# Designing a minibinder against a Raoultella YedD-like protein

This site on the YedD-like protein of Raoultella sp. BIGb0138 posed a problem of mixed chemistry. Methionine, tryptophan and branched hydrophobic side chains lay among arginines and acidic residues, spread over loops and strands. A binder had to cover the greasy surfaces while accommodating the charges beside them.

Target sequence: MKKIVIAGALFTLAGCVQVDNYDEVVKAPAPAGLEGYWQSKGPQSEMMSPDAIASLMVTKNGDTFDCRQWQRVIALPGKLMQRDDQVYNVTSGLDVYPVERSGNTLRYDRMTLTRVDRLTAECEQAWKKAAAETSAP

Starting 80-residue minibinder: MDEEKKKEIKKLVEKEVPEFEKFAKKYIKNKEDFEQAKDWFLWYLKNSLESDEVENPKEMNEDQKEFYEYIKKRIKKLRQ

Co-folded model of the target and the binder:
């Protein structure tokens, strides 16, 4: 693979890792340093507003919350999954993204996120709403 | 949402790629930027069809307004 180092992002994205059934994903606990809140200004494209914000919440137990906001707030719960020494986030929408931490930065879905102290107010509201719908009978 | 519905939405959204490429050509100058915009567009489109979302109005410049109006138009068409 080193002899073919072209668009390496395509190989990492294509990772050939897919999930067909979310409920069957075995949730992995968060590796050291991954728990917490991570945030960027969105997908880092000129076509997208820099005010587009992507957030990823990771709990110690490996529950995640992928919350993106621009003109709308869209949020997906998820699970960390470990496969072949690589950590992935699997969202309830069956997205499968490698999660790669370097200190206080995180590569996720072609975005660079940095550690922050909390979710945005909008994503926190989305988290509370989702939790109420799933845990309350 | 059952798995069959998720697969159907994915197919509908993937059919948007050729038209998105035509729309995006005037804004995007390199492959990496195009791929990120495409991934975000398809993600946004798919998840807007699968769930209720909360409005979060933000200021936009003219190009961003055109992009968001494009997204809304495609969502509306796919819901028909």
């Amino acid at each position: 693979m080193k002899k073919i180092v072209i668009a390496g992002a395509l190989f990492t994205l294509a990772g050939c890792v897919q999930v067909d059934n979310y409920d069957e994903v075995v949730k992995a606990p968060a590796p050291a340093g991954l728990e917490g809140y991570w945030q960027s200004k969105g997908p880092q494209s000129e076509m997208m507003s820099p005010d587009a914000i992507a957030s990823l919440m990771v709990t110690k137990n490996g529950d995640t919350f992928d919350c993106r906001q621009w003109q709308r707030v869209i949020a997906l719960p998820g699970k960390l999954m470990q496969r072949d020494d690589q950590v992935y986030n699997v969202t309830s929408g069956l997205d499968v993204y490698p999660v790669e931490r370097s200190g206080n930065t995180l590569r996720y879905d072609r975005m660079t996120l940095t550690r922050v102290d909390r979710l945005t107010a909008e994503c926190e509201q989305a988290w509370k709403k989702a939790a109420a719908e799933t845990s309350a009978p | 949402m059952d798995e069959e519905k998720k697969k159907e939405i994915k197919k509908l959204v993937e059919k948007e790629v050729p038209e998105f490429e035509k729309f995006a050509k005037k804004y995007i100058k390199n492959k990496e930027d195009f791929e990120q915009a495409k991934d975000w567009f398809l993600w946004y489109l798919k998840n807007s069809l699968e769930s209720d979302e909360v409005e979060n109005p933000k200021e936009m410049n003219e190009d961003q307004k055109e992009f968001y109006e494009y997204i809304k138009k495609r969502i509306k068409k796919l819901r028909q």

All structures and binding outcomes here were computed, and none was checked by experiment.

In the starting model, binder helix 1 surrounded target M47, and helix 2 laid aromatic rings against target M48, R68 and I74. The next loop hydrogen-bonded to the backbone of target W70, Q71 and V73, and helix 3 covered target W70. A script made each variant by mutating the template, meaning the best binder so far.

## Helix 3 and the loop before it

Y27H+Y68F was checked in silico and looked like a large downgrade. Binder Y27, in helix 1, had rested against target M47, and binder Y68, in helix 3, against target W70 and Q71. The variant could not be placed reliably, and the effects of the smaller ring and the missing hydroxyl could not be separated.

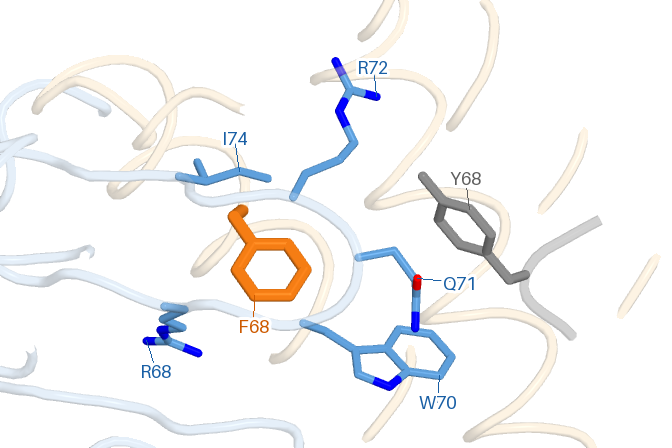
Y68F laid onto the template's pose, with the old side chain gray, the new one orange, and target R68, W70, Q71, R72 and I74 blue. Only one of the repeated predictions is pictured each time, with dashes for its possible hydrogen bonds; the description keeps to bonds found in a majority of the models.

With E35D+K58E, predicted binding deteriorated sharply relative to the template. Binder E35, in helix 2, had only grazed target R110, whereas loop residue K58 had made a salt bridge to target E122 and a backbone hydrogen bond to target Q71. No dependable pose emerged. Charge repulsion was plausible, though neither mutation was isolated.

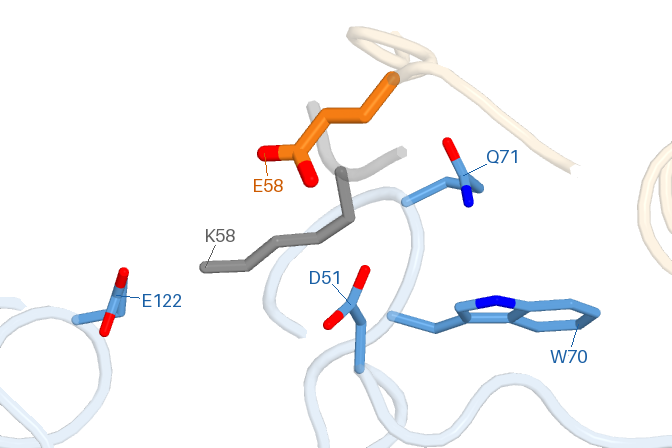
K58E with target D51, W70, Q71 and E122.

K58F alone was predicted to leave the binder holding the target far less tightly. Again the placement was uncertain. Phenylalanine and glutamate both lack lysine's positive charge, which suggested that the salt bridge to target E122 mattered.

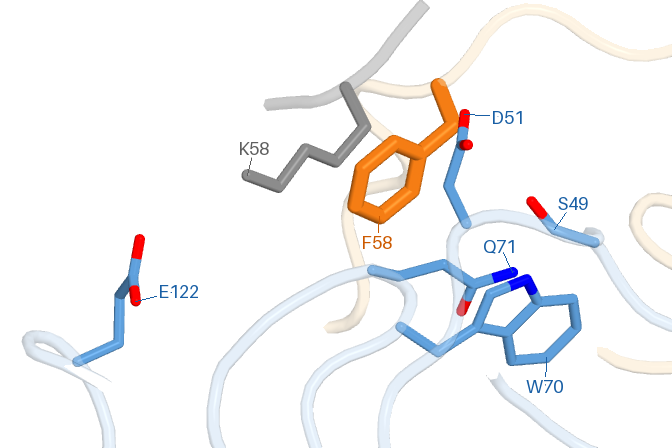
K58F with target S49, D51, W70, Q71 and E122.

## Helix 2

For Q36N, binding was expected to be stronger than the template's. Binder Q36 had hydrogen-bonded to the backbone of target R110. Asparagine, one methylene shorter, instead lay against target Q44 and bonded to its backbone, so the shorter reach may have suited that loop. This variant became the template.

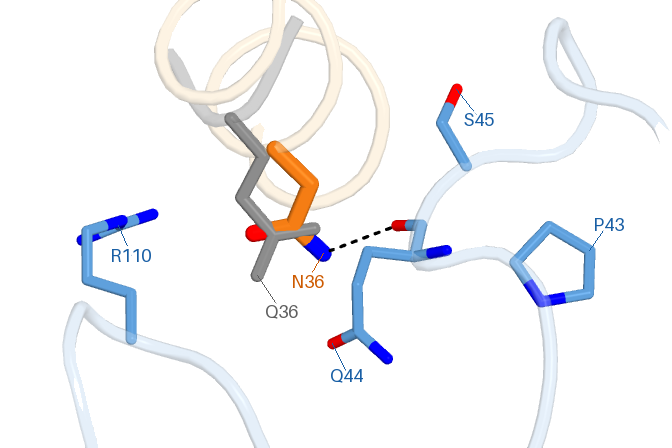
Q36N with target P43, Q44, S45 and R110.

In silico, W43F+E59M looked like a major downgrade. Binder W43 had covered target R68, I74, L76 and Y97 and hydrogen-bonded to target D95. Phenylalanine stayed on this patch but lost target Y97 and, lacking the indole NH, the hydrogen bond. In the binder loop, M59 gained a backbone bond to target D51. Either mutation could have caused the decline.

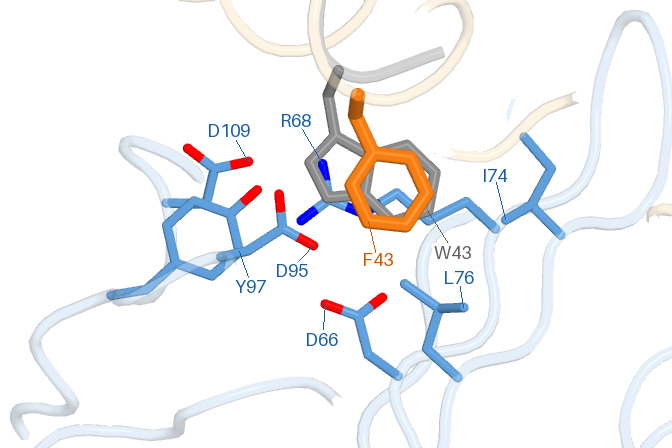
W43F with target D66, R68, I74, L76, D95 and Y97.

## Around the target's tryptophan loop

Relative to the template, modelled binding deteriorated greatly with S48F+F67W. Binder loop residue S48 had brushed target R72 and I74, while F67, in helix 3, had nestled against target M47, M48 and W70. Both mutations added bulk and might have crowded the interface, but there was no trustworthy pose to confirm this.

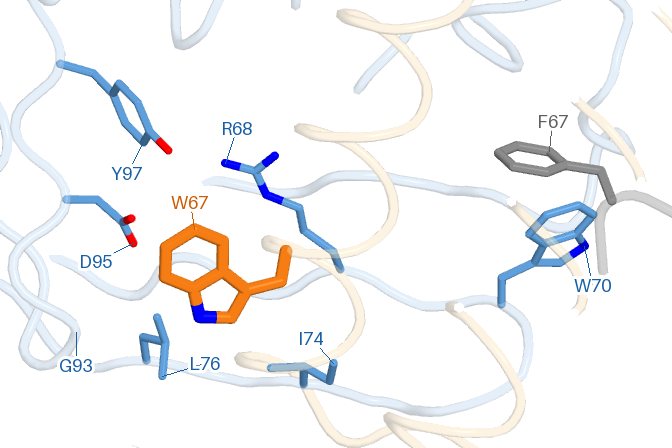
F67W laid onto the template's pose, with target R68, W70, I74, L76 and D95.

E59Q probably left the binder attached far less tightly, according to the prediction. Binder E59 had made only glancing contact with target S49 from the loop, yet the neutral amide variant had no reliable placement. The contacts did not explain this.

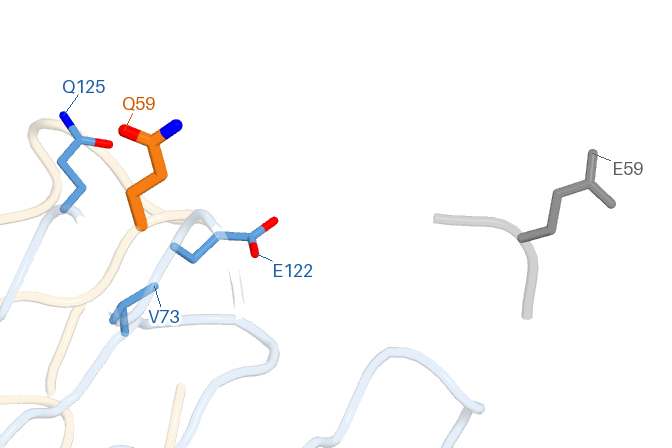
E59Q laid onto the template's pose, with target V73, E122 and Q125.

The E53Q+Y68E variant was expected to bind much more weakly than the template. Binder loop residue E53 had lain against target R72, and binder Y68 against target W70 and Q71. No convincing complex was found. Removing an acid beside arginine could have hurt, as could replacing an aromatic surface with a carboxylate.

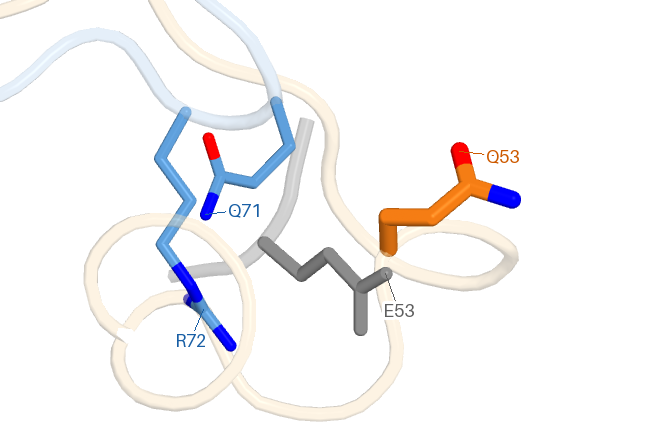
E53Q laid onto the template's pose, with target Q71 and R72.

## The ends of helix 1

E3D+I28V looked like an upgrade when checked in silico. Near the start of helix 1, binder D3 kept glutamate's contacts with target N21 and L94 and added a hydrogen bond to the backbone of target Y22. Just past the helix, binder I28 had no steady contact in the template, whereas V28 met target M47, as did binder A24. The shorter side chains may have allowed closer seating. Neither could be credited alone, and both were carried forward.

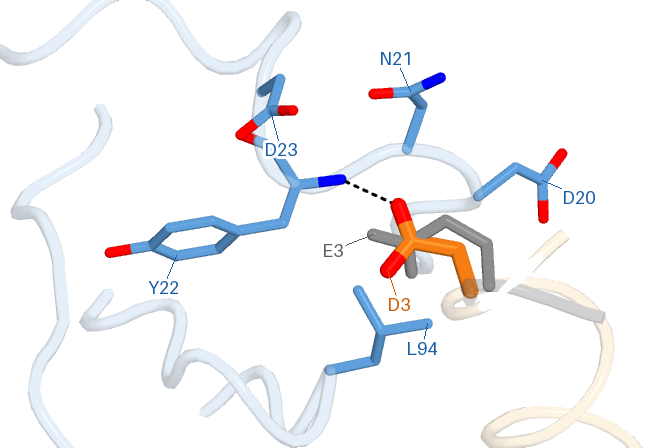
E3D with target D20, N21, Y22, D23 and L94.

## The aromatic face of helix 2

With W43V, computed binding deteriorated relative to the new template. Valine still touched target R68 and I74, but gave up tryptophan's contacts with target D66, L76 and Y97 and its hydrogen bond to target D95. Binder N47 also lost target L76. A small branched side chain apparently could not span these strands, and a new salt bridge from binder E35 to target R110 did not compensate.

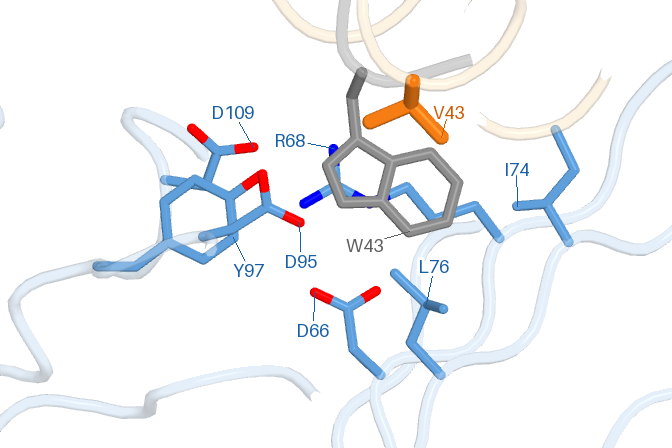
W43V with target D66, R68, I74, L76, D95 and Y97.

W40Y+Y44Q was predicted to loosen the binder's hold. Binder W40 had contacted target Q44, M48, A52, I53, A54 and R68, while tyrosine reached only target M48 and W70. Binder Y44 had lain against target R68, R72 and I74 and bonded to the backbone of target W70 and R72, whereas glutamine merely skimmed the area. Reduced aromatic coverage was a likely cause, with each mutation's share unknown.

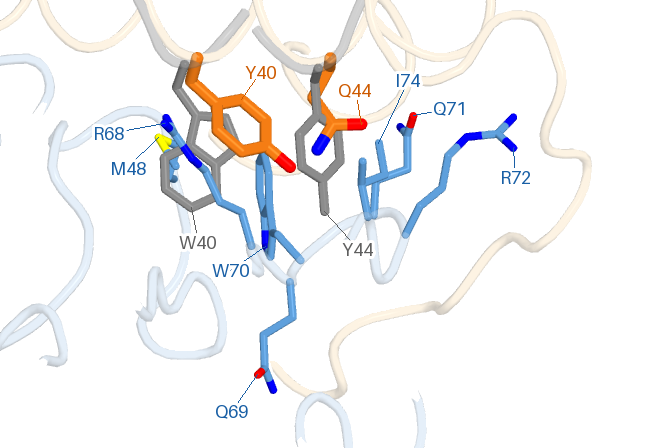
W40Y+Y44Q with target M48, R68, W70, R72 and I74.

## Around the target's methionine loop

For Q64E, expected binding was about on par with the template's, and the mutation was not kept. In helix 3, binder Q64 had hydrogen-bonded to the backbone of target M48. Glutamate bonded to target S49 instead and stayed against target W70, so one polar contact seemed to substitute for another.

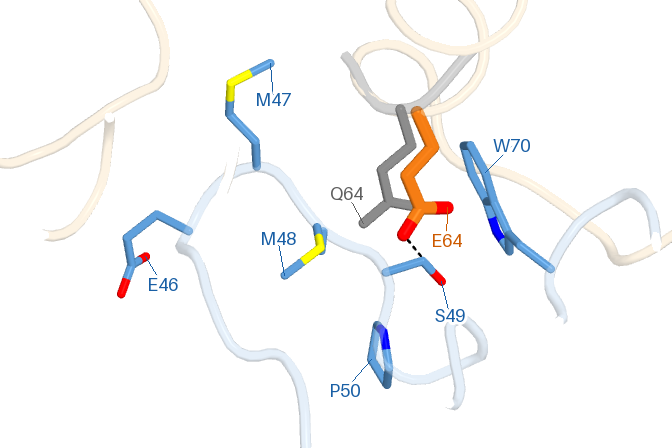
Q64E with target M47, M48, S49 and W70.

Checked in silico, K29E+I75L looked like a wash. Binder loop residue K29 had touched target E46, while the like-charged glutamate found no steady partner. In helix 3, binder position 75 only grazed target R72 with either side chain. Both positions appeared peripheral, and the template stayed unchanged.

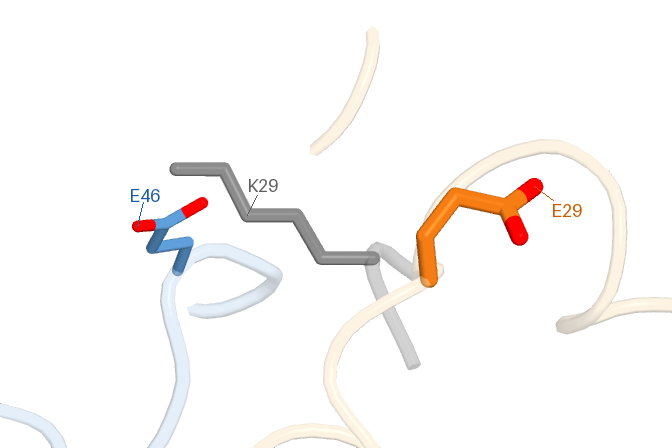
K29E with target E46.

Predicted binding fell far below the template's with F67L. Binder F67 had sat among target M47, M48 and W70, and the leucine variant could not be positioned with any certainty. Since leucine is also hydrophobic, the size and flat face of the phenyl ring probably mattered, a reading compatible with the earlier variant containing F67W.

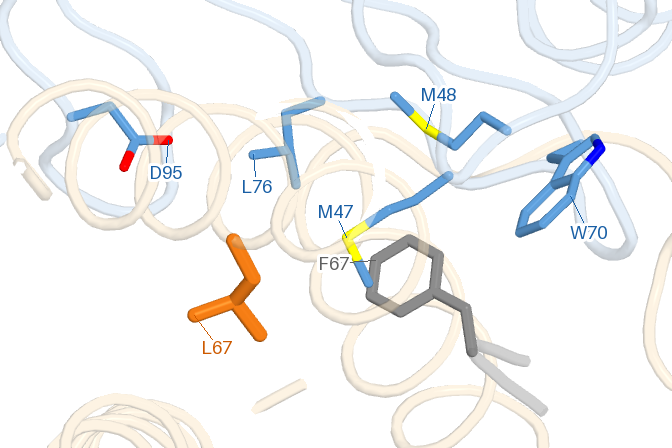
F67L laid onto the template's pose, with target M47, M48 and W70.

## Polar positions on helices 2 and 3

D39S+D63N was predicted to leave the binder gripping the target more tightly. In helix 2, binder D39 had formed a salt bridge with target R110 but also sat near the negative charge of target D109. Serine gave up the bridge and hydrogen-bonded to both the side chain and backbone of target D109. Binder K10 also gained contact with target L94, while binder position 63, in helix 3, had no steady partner before or after. Relief of repulsion was a plausible explanation, although D39S was never tested alone. Both mutations entered the template.

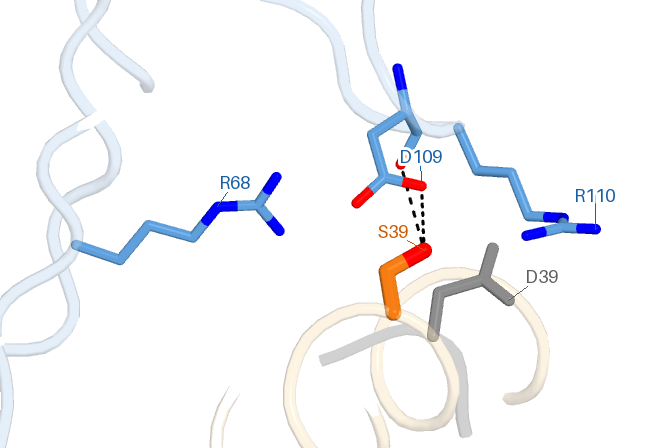
D39S with target R68, D109 and R110.

For Q64V, binding was expected to be far weaker than the template's. Valine retained contact with target M48, S49 and W70 but lost target M47. Elsewhere, binder W43 lost a hydrogen bond to the backbone of target I74. Because glutamate had been tolerated here, valine's short, branched shape or lower helix propensity may have been responsible.

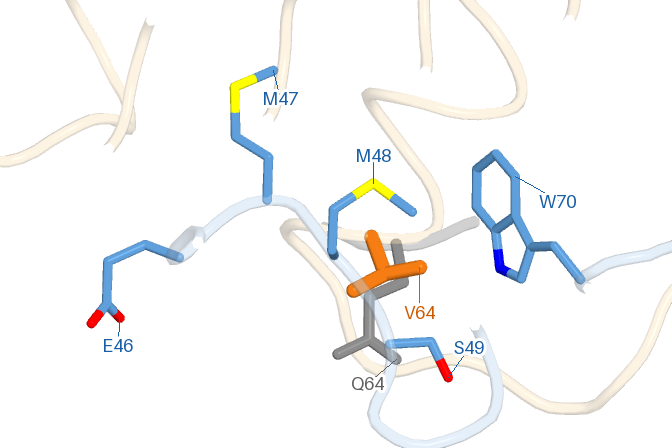
Q64V with target E46, M47, M48, S49 and W70.

## The whole interface

The best design overall carried E3D+I28V+Q36N+D39S+D63N. It was predicted to bind far better than the starting design, with a confidently modelled interface.

Final sequence: MDDEKKKEIKKLVEKEVPEFEKFAKKYVKNKEDFENAKSWFLWYLKNSLESDEVENPKEMNENQKEFYEYIKKRIKKLRQ

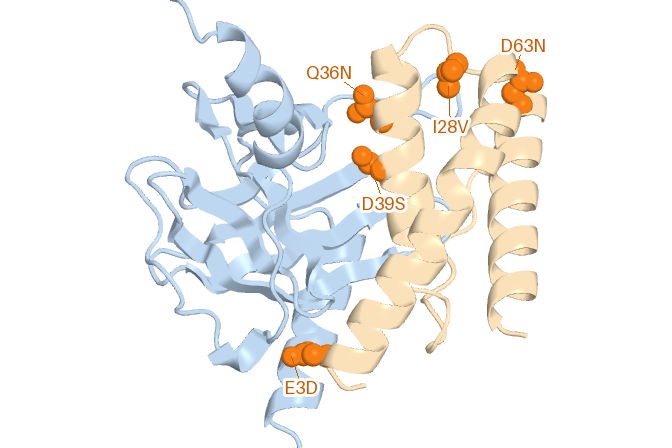
The final complex, with the target pale blue, the binder pale orange, and side chains that differ from the start as orange spheres.

The predictions favored an aromatic core: binder W40 against target M48 and A52 to A54, binder W43 across target R68, I74 and L76, and binder Y44 beside target R72. On helix 3, they favored F67 among target M47, M48 and W70, with Y68 alongside. The evidence was most direct at binder positions 43 and 67, where single aliphatic replacements weakened predicted binding.

Around that core, the predictions favored short side chains on the binder: asparagine at 36 and, as members of pairs, aspartate at 3, valine at 28 and a neutral serine at 39 facing target D109. They also favored keeping binder K58 near target E122, retaining binder E59 despite its unexplained role, and having a long polar side chain at binder position 64. The changes they argued against were shrinking the core rings, removing either of those loop charges, and putting valine at position 64.